The starting design is a 72-residue helical minibinder that lays its first and third helices against a bacterial lipid/polyisoprenoid-binding YceI-like domain-containing protein.

Target sequence: MASVALDKVHSSLDFQIKHMMVSKAKGTFQNFDVDFDGSIEDLENASVKVVIPVESIDTGQKDRDDHLKNGDFFEAENHPNLEFVSKKIEKISDDEYKFTGDFTMKGVTNEETFTVEYNGTSKSPMDGSTVAGFDVEGKINREAYGVAFNAPLETGGVMLGRDVKFTGNFEFIVE

Starting binder: MTAREYHSIFLYYGSVLIDIHDQSDNPEIKRVARELIKLVREALKKGEAPEKWKKISREVAELIEMTLEAMQ

Co-folded model of the target and the binder:
Amino acid sequence: MASVALDKVHSSLDFQIKHMMVSKAKGTFQNFDVDFDGSIEDLENASVKVVIPVESIDTGQKDRDDHLKNGDFFEAENHPNLEFVSKKIEKISDDEYKFTGDFTMKGVTNEETFTVEYNGTSKSPMDGSTVAGFDVEGKINREAYGVAFNAPLETGGVMLGRDVKFTGNFEFIVE
Amino acid sequence: MTAREYHSIFLYYGSVLIDIHDQSDNPEIKRVARELIKLVREALKKGEAPEKWKKISREVAELIEMTLEAMQ
């Protein structure tokens, strides 16, 4: 029986949000856990749980990182984790899947769908273990989670886009 | 708006101005962004929100328009 464990060293999770189409706020989550239950060969019958500590956010600007963790955005003191719990995994093609599940942010849970591309397996030259790779992407509307902060302008309008784009590159050790 | 609300808005303006400065290839946009970053930092230090807000907010809006035009 194979076990499937996240290889954090070779995995990454990124996000971005646009500022009125003129620039992008980009960042990474430096820490995350993925609980995978099932087998790589039968993803449609597998399940996943993802837990992402908000404290691990890194946008390359300390003041912005602090601001994102405060009550204007994620409110990390009261809601320390983003979470995703899969409910349905659909195979679209040989290497593409849709993962639908409950995404929780700032204490609010909504159903979201992410696109997952399966990149196949390879053998590790270090110990012969099998490594499976995945690319993940999706978008969420932050306002649906109560993350409604924006910055008004004297001339009218607001600066911050509603969509948060997530992208991830995940490797799993199978065995 | 309260002083806390202005402080939060100015922190956000600063972060966006840095993004514009770093991501733009247009030297005039980079120059204006750098000048606005200085004004935002001064406003955060002093805590004088209403007078600084109108000036900085209008200039940020103008920089956004310049940036959009340069992208066409």

Helix 1 reaches the target's His19, Gln61, Arg64 and Asp72. Both helices meet its strand residue Val22 and the loop running from Phe149 to Leu160. All structures and binding outcomes here are computer predictions, with nothing measured. Each swap changes the binder, and each mutant is built from and compared with the best design so far, the reference.

The first mutant changes arginine 58 to proline, and predicted affinity falls sharply. Arg58 forms a salt bridge with the target's Glu154, whereas the mutant has no reliable binding pose. Proline removes the charge and lacks the backbone NH that a helix needs, so it probably distorts helix 3.

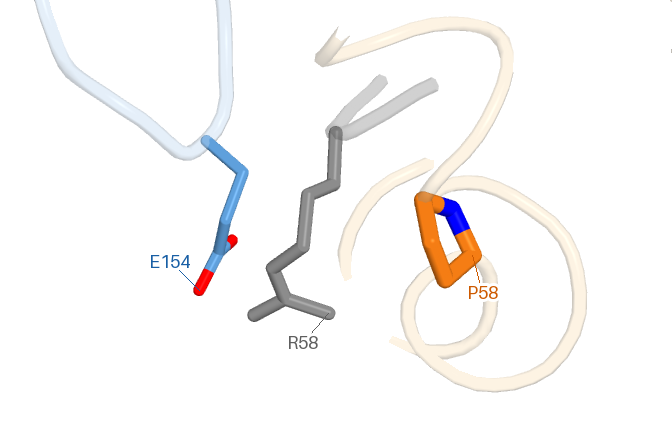
Arginine 58 to proline, overlaid on the earlier pose, with the old side chain gray, the new one orange and the target's Glu154 blue. Only one of the repeated predictions is pictured each time, with dashes for its possible hydrogen bonds; only those that persist from model to model count as bonds in the text.

Serine 15 to asparagine ranks far lower. Ser15 lies against the target's Arg64 while its backbone hydrogen-bonds to the target's Gln61. With asparagine the complex becomes uncertain, perhaps because such a close approach leaves little room for a longer side chain.

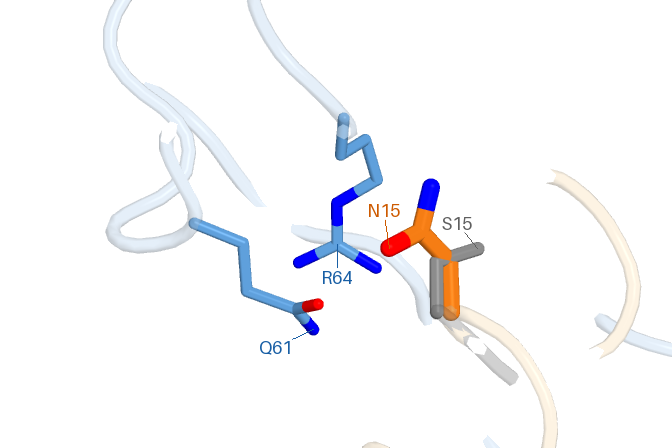
Serine 15 to asparagine, overlaid on the earlier pose, with the target's Gln61 and Arg64.

Changing isoleucine 20 to proline brings a large predicted loss. Ile20 gives the target's Val22 a hydrophobic partner, and no dependable pose survives the swap. A kink in helix 1 is a likely cause.

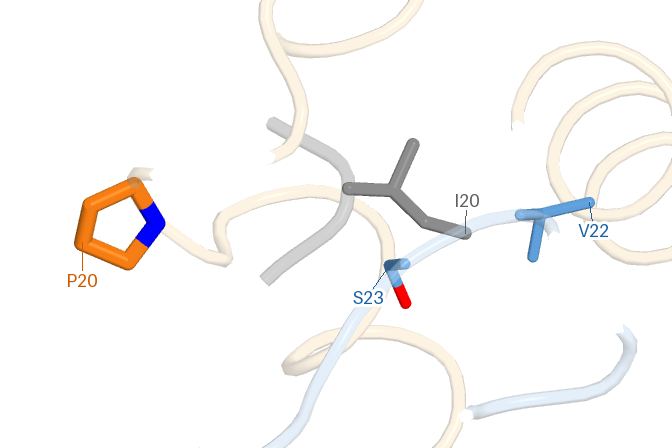
Isoleucine 20 to proline, overlaid on the earlier pose, near the target's Val22 and Ser23.

With threonine 67 to valine, the modelled interaction gets stronger. Both side chains touch the target's Val22 from helix 3, but valine has a methyl in place of the hydroxyl, which plausibly suits that nonpolar neighbour. Elsewhere, binder Leu11 picks up the target's His67, and binder Tyr13 loses contact with Ala151. This mutant becomes the reference.

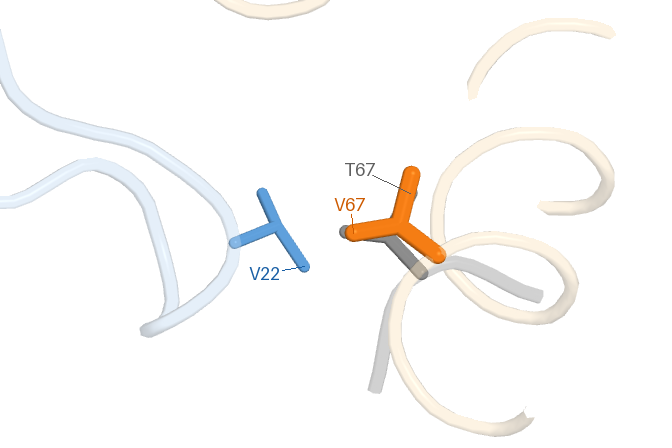
Threonine 67 to valine beside the target's Val22.

Serine 8 to phenylalanine is expected to be a much weaker binder. In the reference, Ser8 hydrogen-bonds to the target's Asp72 and touches Phe149. The ring keeps the Phe149 contact but cannot make the hydrogen bond, and binder Leu11 comes away from the target's His67. Both the lost hydroxyl and the added bulk may contribute.

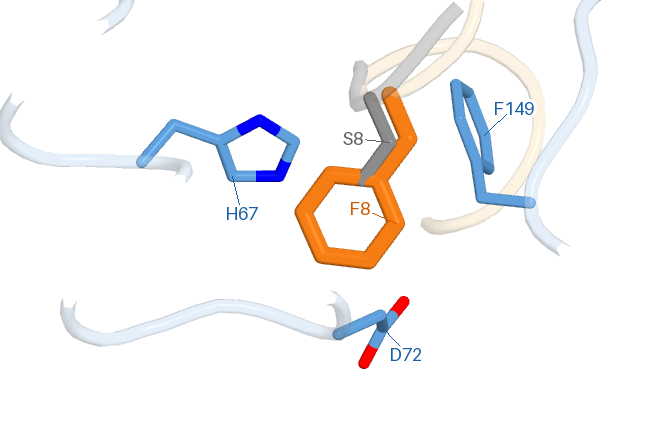
Serine 8 to phenylalanine with the target's His67, Asp72 and Phe149.

Valine 16 to threonine ranks higher. Threonine, similar in shape, keeps valine's contacts with the target's His19 and Met159 and adds a hydrogen bond to that histidine. The bond may help, although one comparison cannot establish how much it matters. Thr16 is carried forward.

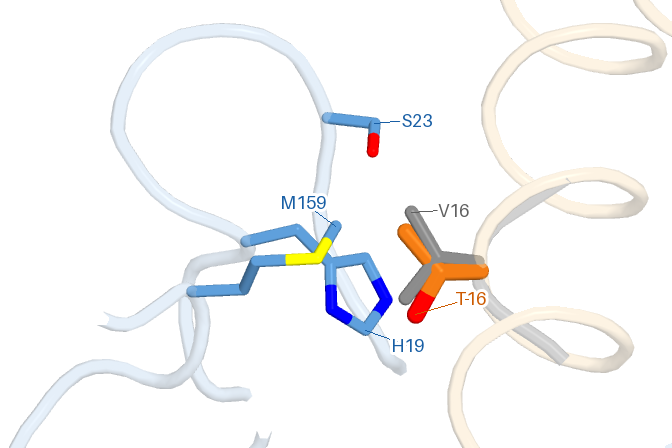
Valine 16 to threonine among the target's His19, Ser23 and Met159.

The next mutant combines serine 15 to glycine, isoleucine 64 to lysine and valine 67 to arginine, and predicted affinity falls steeply. In the reference, Ile64 nestles against the target's Met20, Val22 and Met159, with binder Val67 also on Val22. The mutant cannot be placed reliably. Charges on this greasy patch are probably costly, and glycine may loosen helix 1 beside the target's Gln61 and Arg64, but the effects cannot be separated.

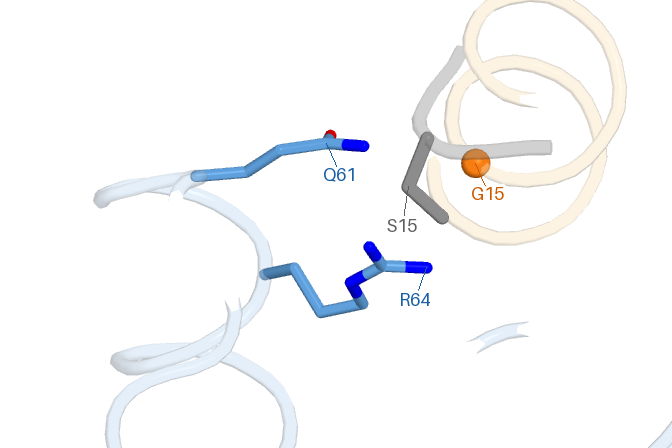
Serine 15 to glycine, overlaid on the earlier pose, by the target's Gln61 and Arg64.

Isoleucine 9 to tryptophan makes the modelled interaction far weaker. Ile9 rests on the target's Ala151 and Pro152, and the mutant yields no trustworthy pose. The indole may simply be too large to fit against this part of the loop.

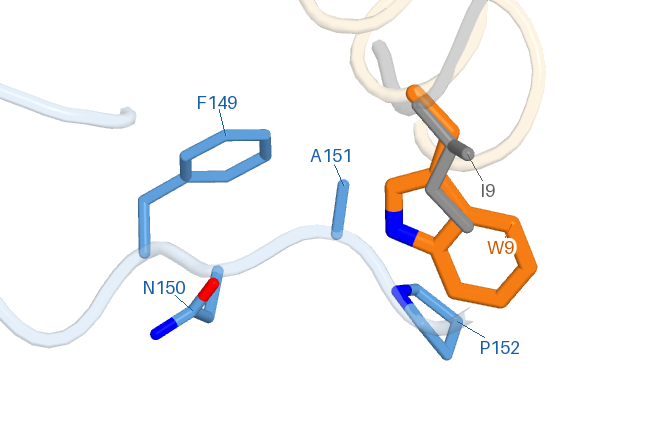
Isoleucine 9 to tryptophan next to the target's Phe149, Asn150, Ala151 and Pro152.

For isoleucine 20 to tryptophan, the result is a large predicted loss. Isoleucine's contact with the target's Val22 gives way to an uncertain complex. Tryptophan is hydrophobic and, unlike proline, compatible with a helix, so this position seems sensitive to size and shape as well.

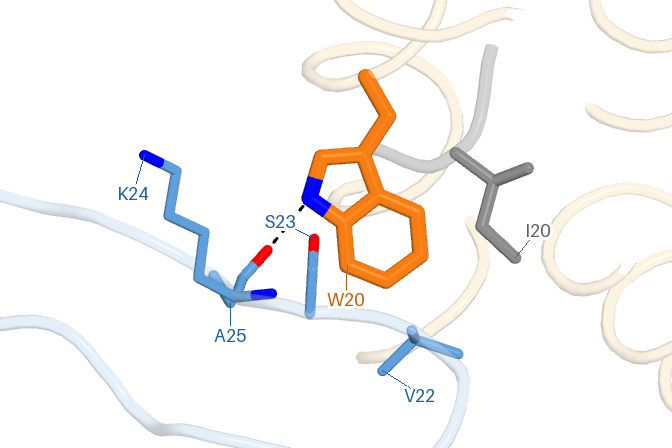
Isoleucine 20 to tryptophan along the target's Val22, Ser23, Lys24 and Ala25.

Tyrosine 12 to leucine gives a predicted gain. Tyr12 hydrogen-bonds to the target's His19 and sits among Phe149, Ala151, Met159 and Leu160. Leucine gives up the histidine, keeps the hydrophobic neighbours and adds the target's Asn150. Binder Arg58 and Ala61 also lose their packing against Glu154 and Leu153, respectively. A smaller aliphatic side chain may fit this pocket well enough to outweigh those losses. The mutant is the new reference.

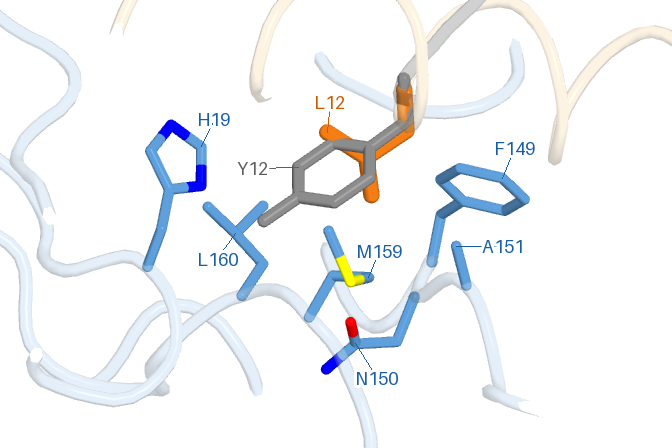
Tyrosine 12 to leucine with the target's His19, Phe149, Asn150, Ala151, Met159 and Leu160.

Together, leucine 11 to methionine, aspartate 19 to alanine and leucine 68 to isoleucine rank much lower. Binder Asp19 hydrogen-bonds to the target's His19 and Gln61 and forms a salt bridge with its Arg64, while Leu11 and Leu68 touch the target's His67 and Val22, respectively. No convincing pose remains. Losing the carboxylate is a natural suspect, but the other swaps may share the blame.

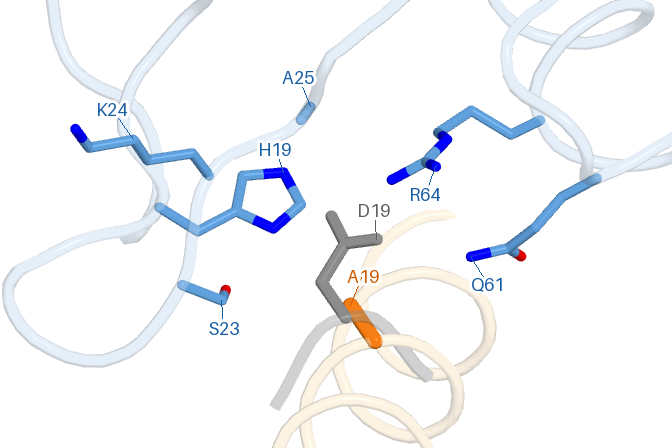
Aspartate 19 to alanine near the target's His19, Gln61 and Arg64.

When tryptophan 53 to tyrosine, alanine 61 to glycine and glutamate 62 to lysine are combined, predicted affinity rises. Tyr53 keeps tryptophan's contact with the target's Glu154 but drops Leu153. Ala61 rested on the target's Thr155, whereas Gly61 only grazes Thr155 and Leu153. Lys62 brushes Thr155, where glutamate had no lasting contact. These contacts do not explain the gain, and no single swap can be credited. All three enter the reference.

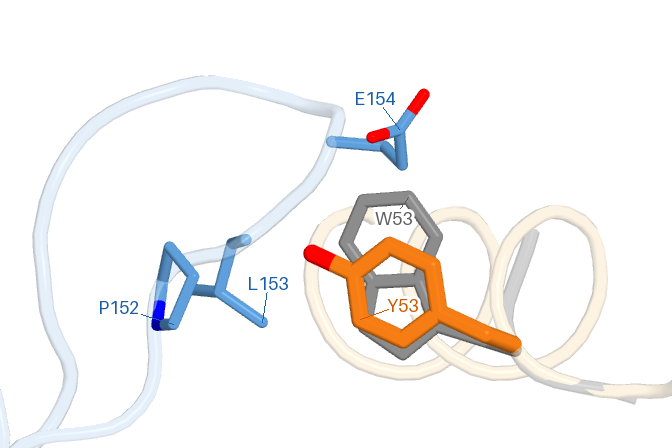
Tryptophan 53 to tyrosine beside the target's Pro152, Leu153 and Glu154.

Serine 15 to alanine leaves predicted affinity about the same. Alanine keeps both the backbone hydrogen bond to the target's Gln61 and the contact with its Arg64. Given the asparagine result, small size appears to matter more here than the hydroxyl. The reference retains serine.

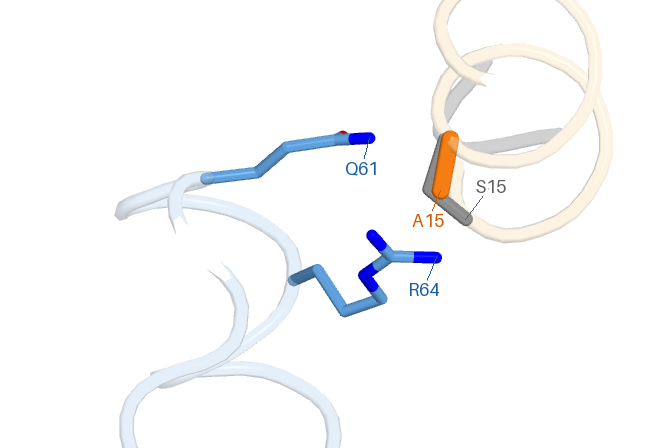
Serine 15 to alanine with the target's Gln61 and Arg64.

Aspartate 19 to leucine is expected to be a weaker binder. Leucine touches the target's His19, Ala25 and Arg64, but the hydrogen bonds and salt bridge are gone. Binder Leu12, Gln23 and Ile64 also lose packing against the target's Asn150, Ser23 and Val22, respectively, while Leu68 gains Met21. Nonpolar contact seems a poor substitute for the charged network, so Asp19 stays.

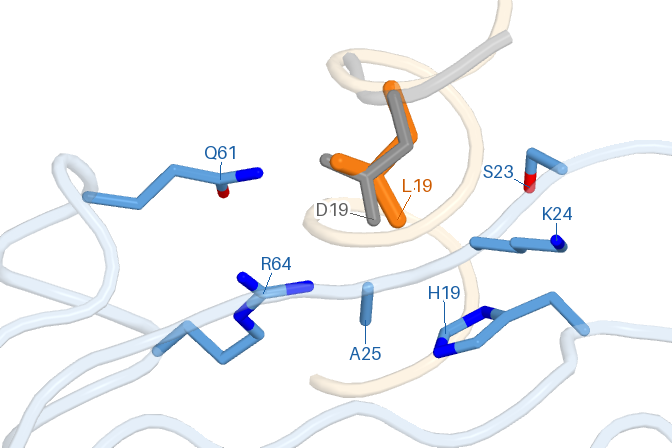
Aspartate 19 to leucine among the target's His19, Ala25, Gln61 and Arg64.

The modelled interaction gets weaker with tyrosine 13 to leucine. Tyr13 covers the target's Ala151, Leu153 and Met159 and hydrogen-bonds to the Pro152 backbone, whereas leucine reaches only Met159. Binder Tyr53 takes up a bond to that backbone, but Ile9 loses its Pro152 contact. Leucine probably lacks the length and polar tip needed to hold the loop.

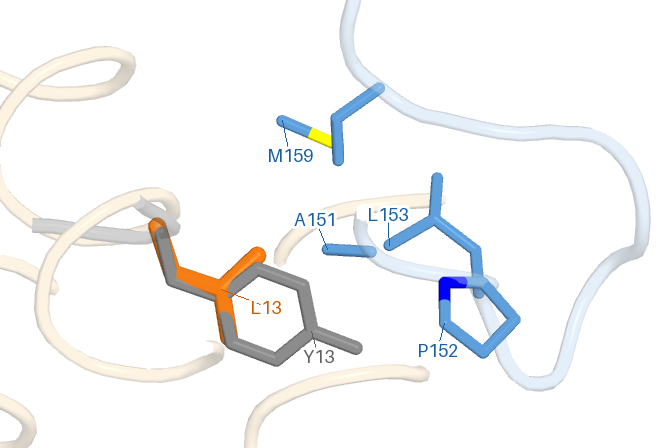
Tyrosine 13 to leucine with the target's Ala151, Pro152, Leu153 and Met159.

Returning threonine 16 to valine ranks about level. The hydrogen bond to the target's His19 disappears, while contact with His19 and Met159 persists. The bond therefore looks dispensable in this background, which casts doubt on it as the reason for the earlier gain. The reference keeps Thr16.

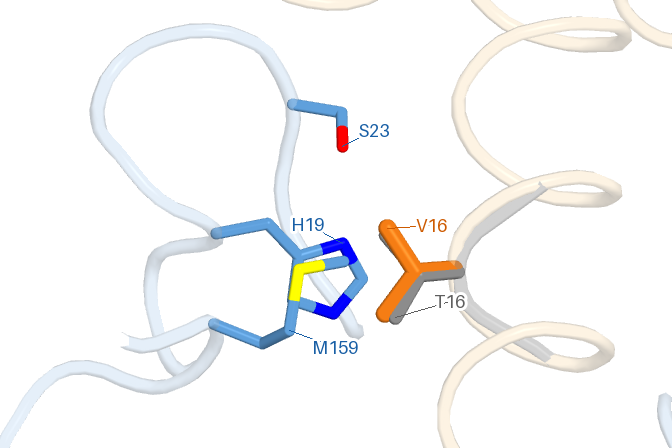
Threonine 16 to valine near the target's His19, Ser23 and Met159.

Tyrosine 13 to phenylalanine produces a predicted loss. The ring still meets the target's Leu153 and Met159, but loses Ala151 and the hydrogen bond to Pro152. Binder Tyr53 again bonds to that backbone instead, while Ile9 leaves Pro152 and Ile64 leaves Met159. Since only the hydroxyl is removed, it probably helps seat the loop, and Tyr13 stays.

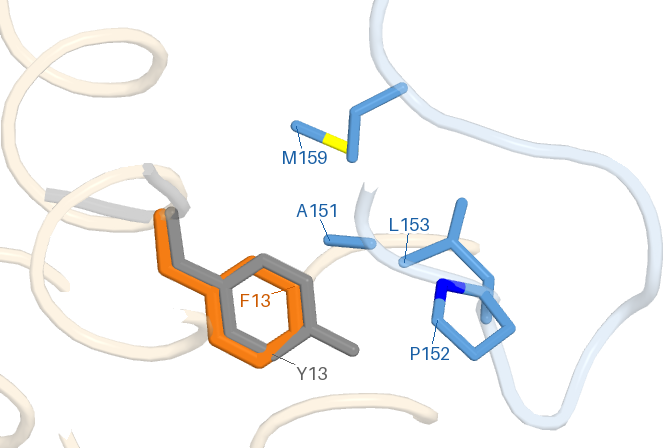
Tyrosine 13 to phenylalanine against the target's Ala151, Pro152, Leu153 and Met159.

The best design overall carries Leu12, Thr16, Tyr53, Gly61, Lys62 and Val67. It ranks far higher than the start and has a confidently predicted interface.

Final binder: MTAREYHSIFLLYGSTLIDIHDQSDNPEIKRVARELIKLVREALKKGEAPEKYKKISREVGKLIEMVLEAMQ

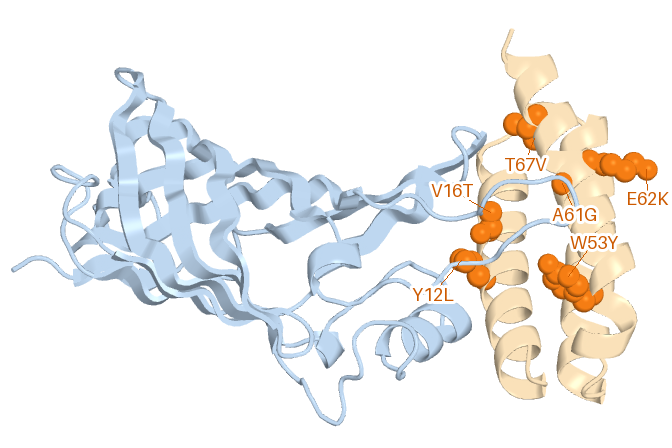
The final complex, with the target pale blue, the binder pale orange and side chains that differ from the start as orange spheres.

For this target, the predictions favor a helix 1 that pairs specific polar anchors with moderately sized hydrophobic residues. The anchors are Ser8 for the target's Asp72, Tyr13 for its Pro152 backbone, and Asp19 for its His19, Gln61 and Arg64. Binder position 12 prefers leucine to tyrosine in the pocket around Phe149 and Met159. Position 15 suits a small serine or alanine, and position 16 accepts threonine or valine.

Around the target's Val22, the predictions favor aliphatic side chains, supplied by binder Ile20, Ile64, Val67 and Leu68. Tyr53, Gly61 and Lys62 are supported only as a set. Avoid proline within the contacting helices, large rings at binder positions 8, 9 and 20, and nonpolar replacements for Tyr13 or Asp19. Charges facing the Val22 patch also look risky, though they were tried only in combination.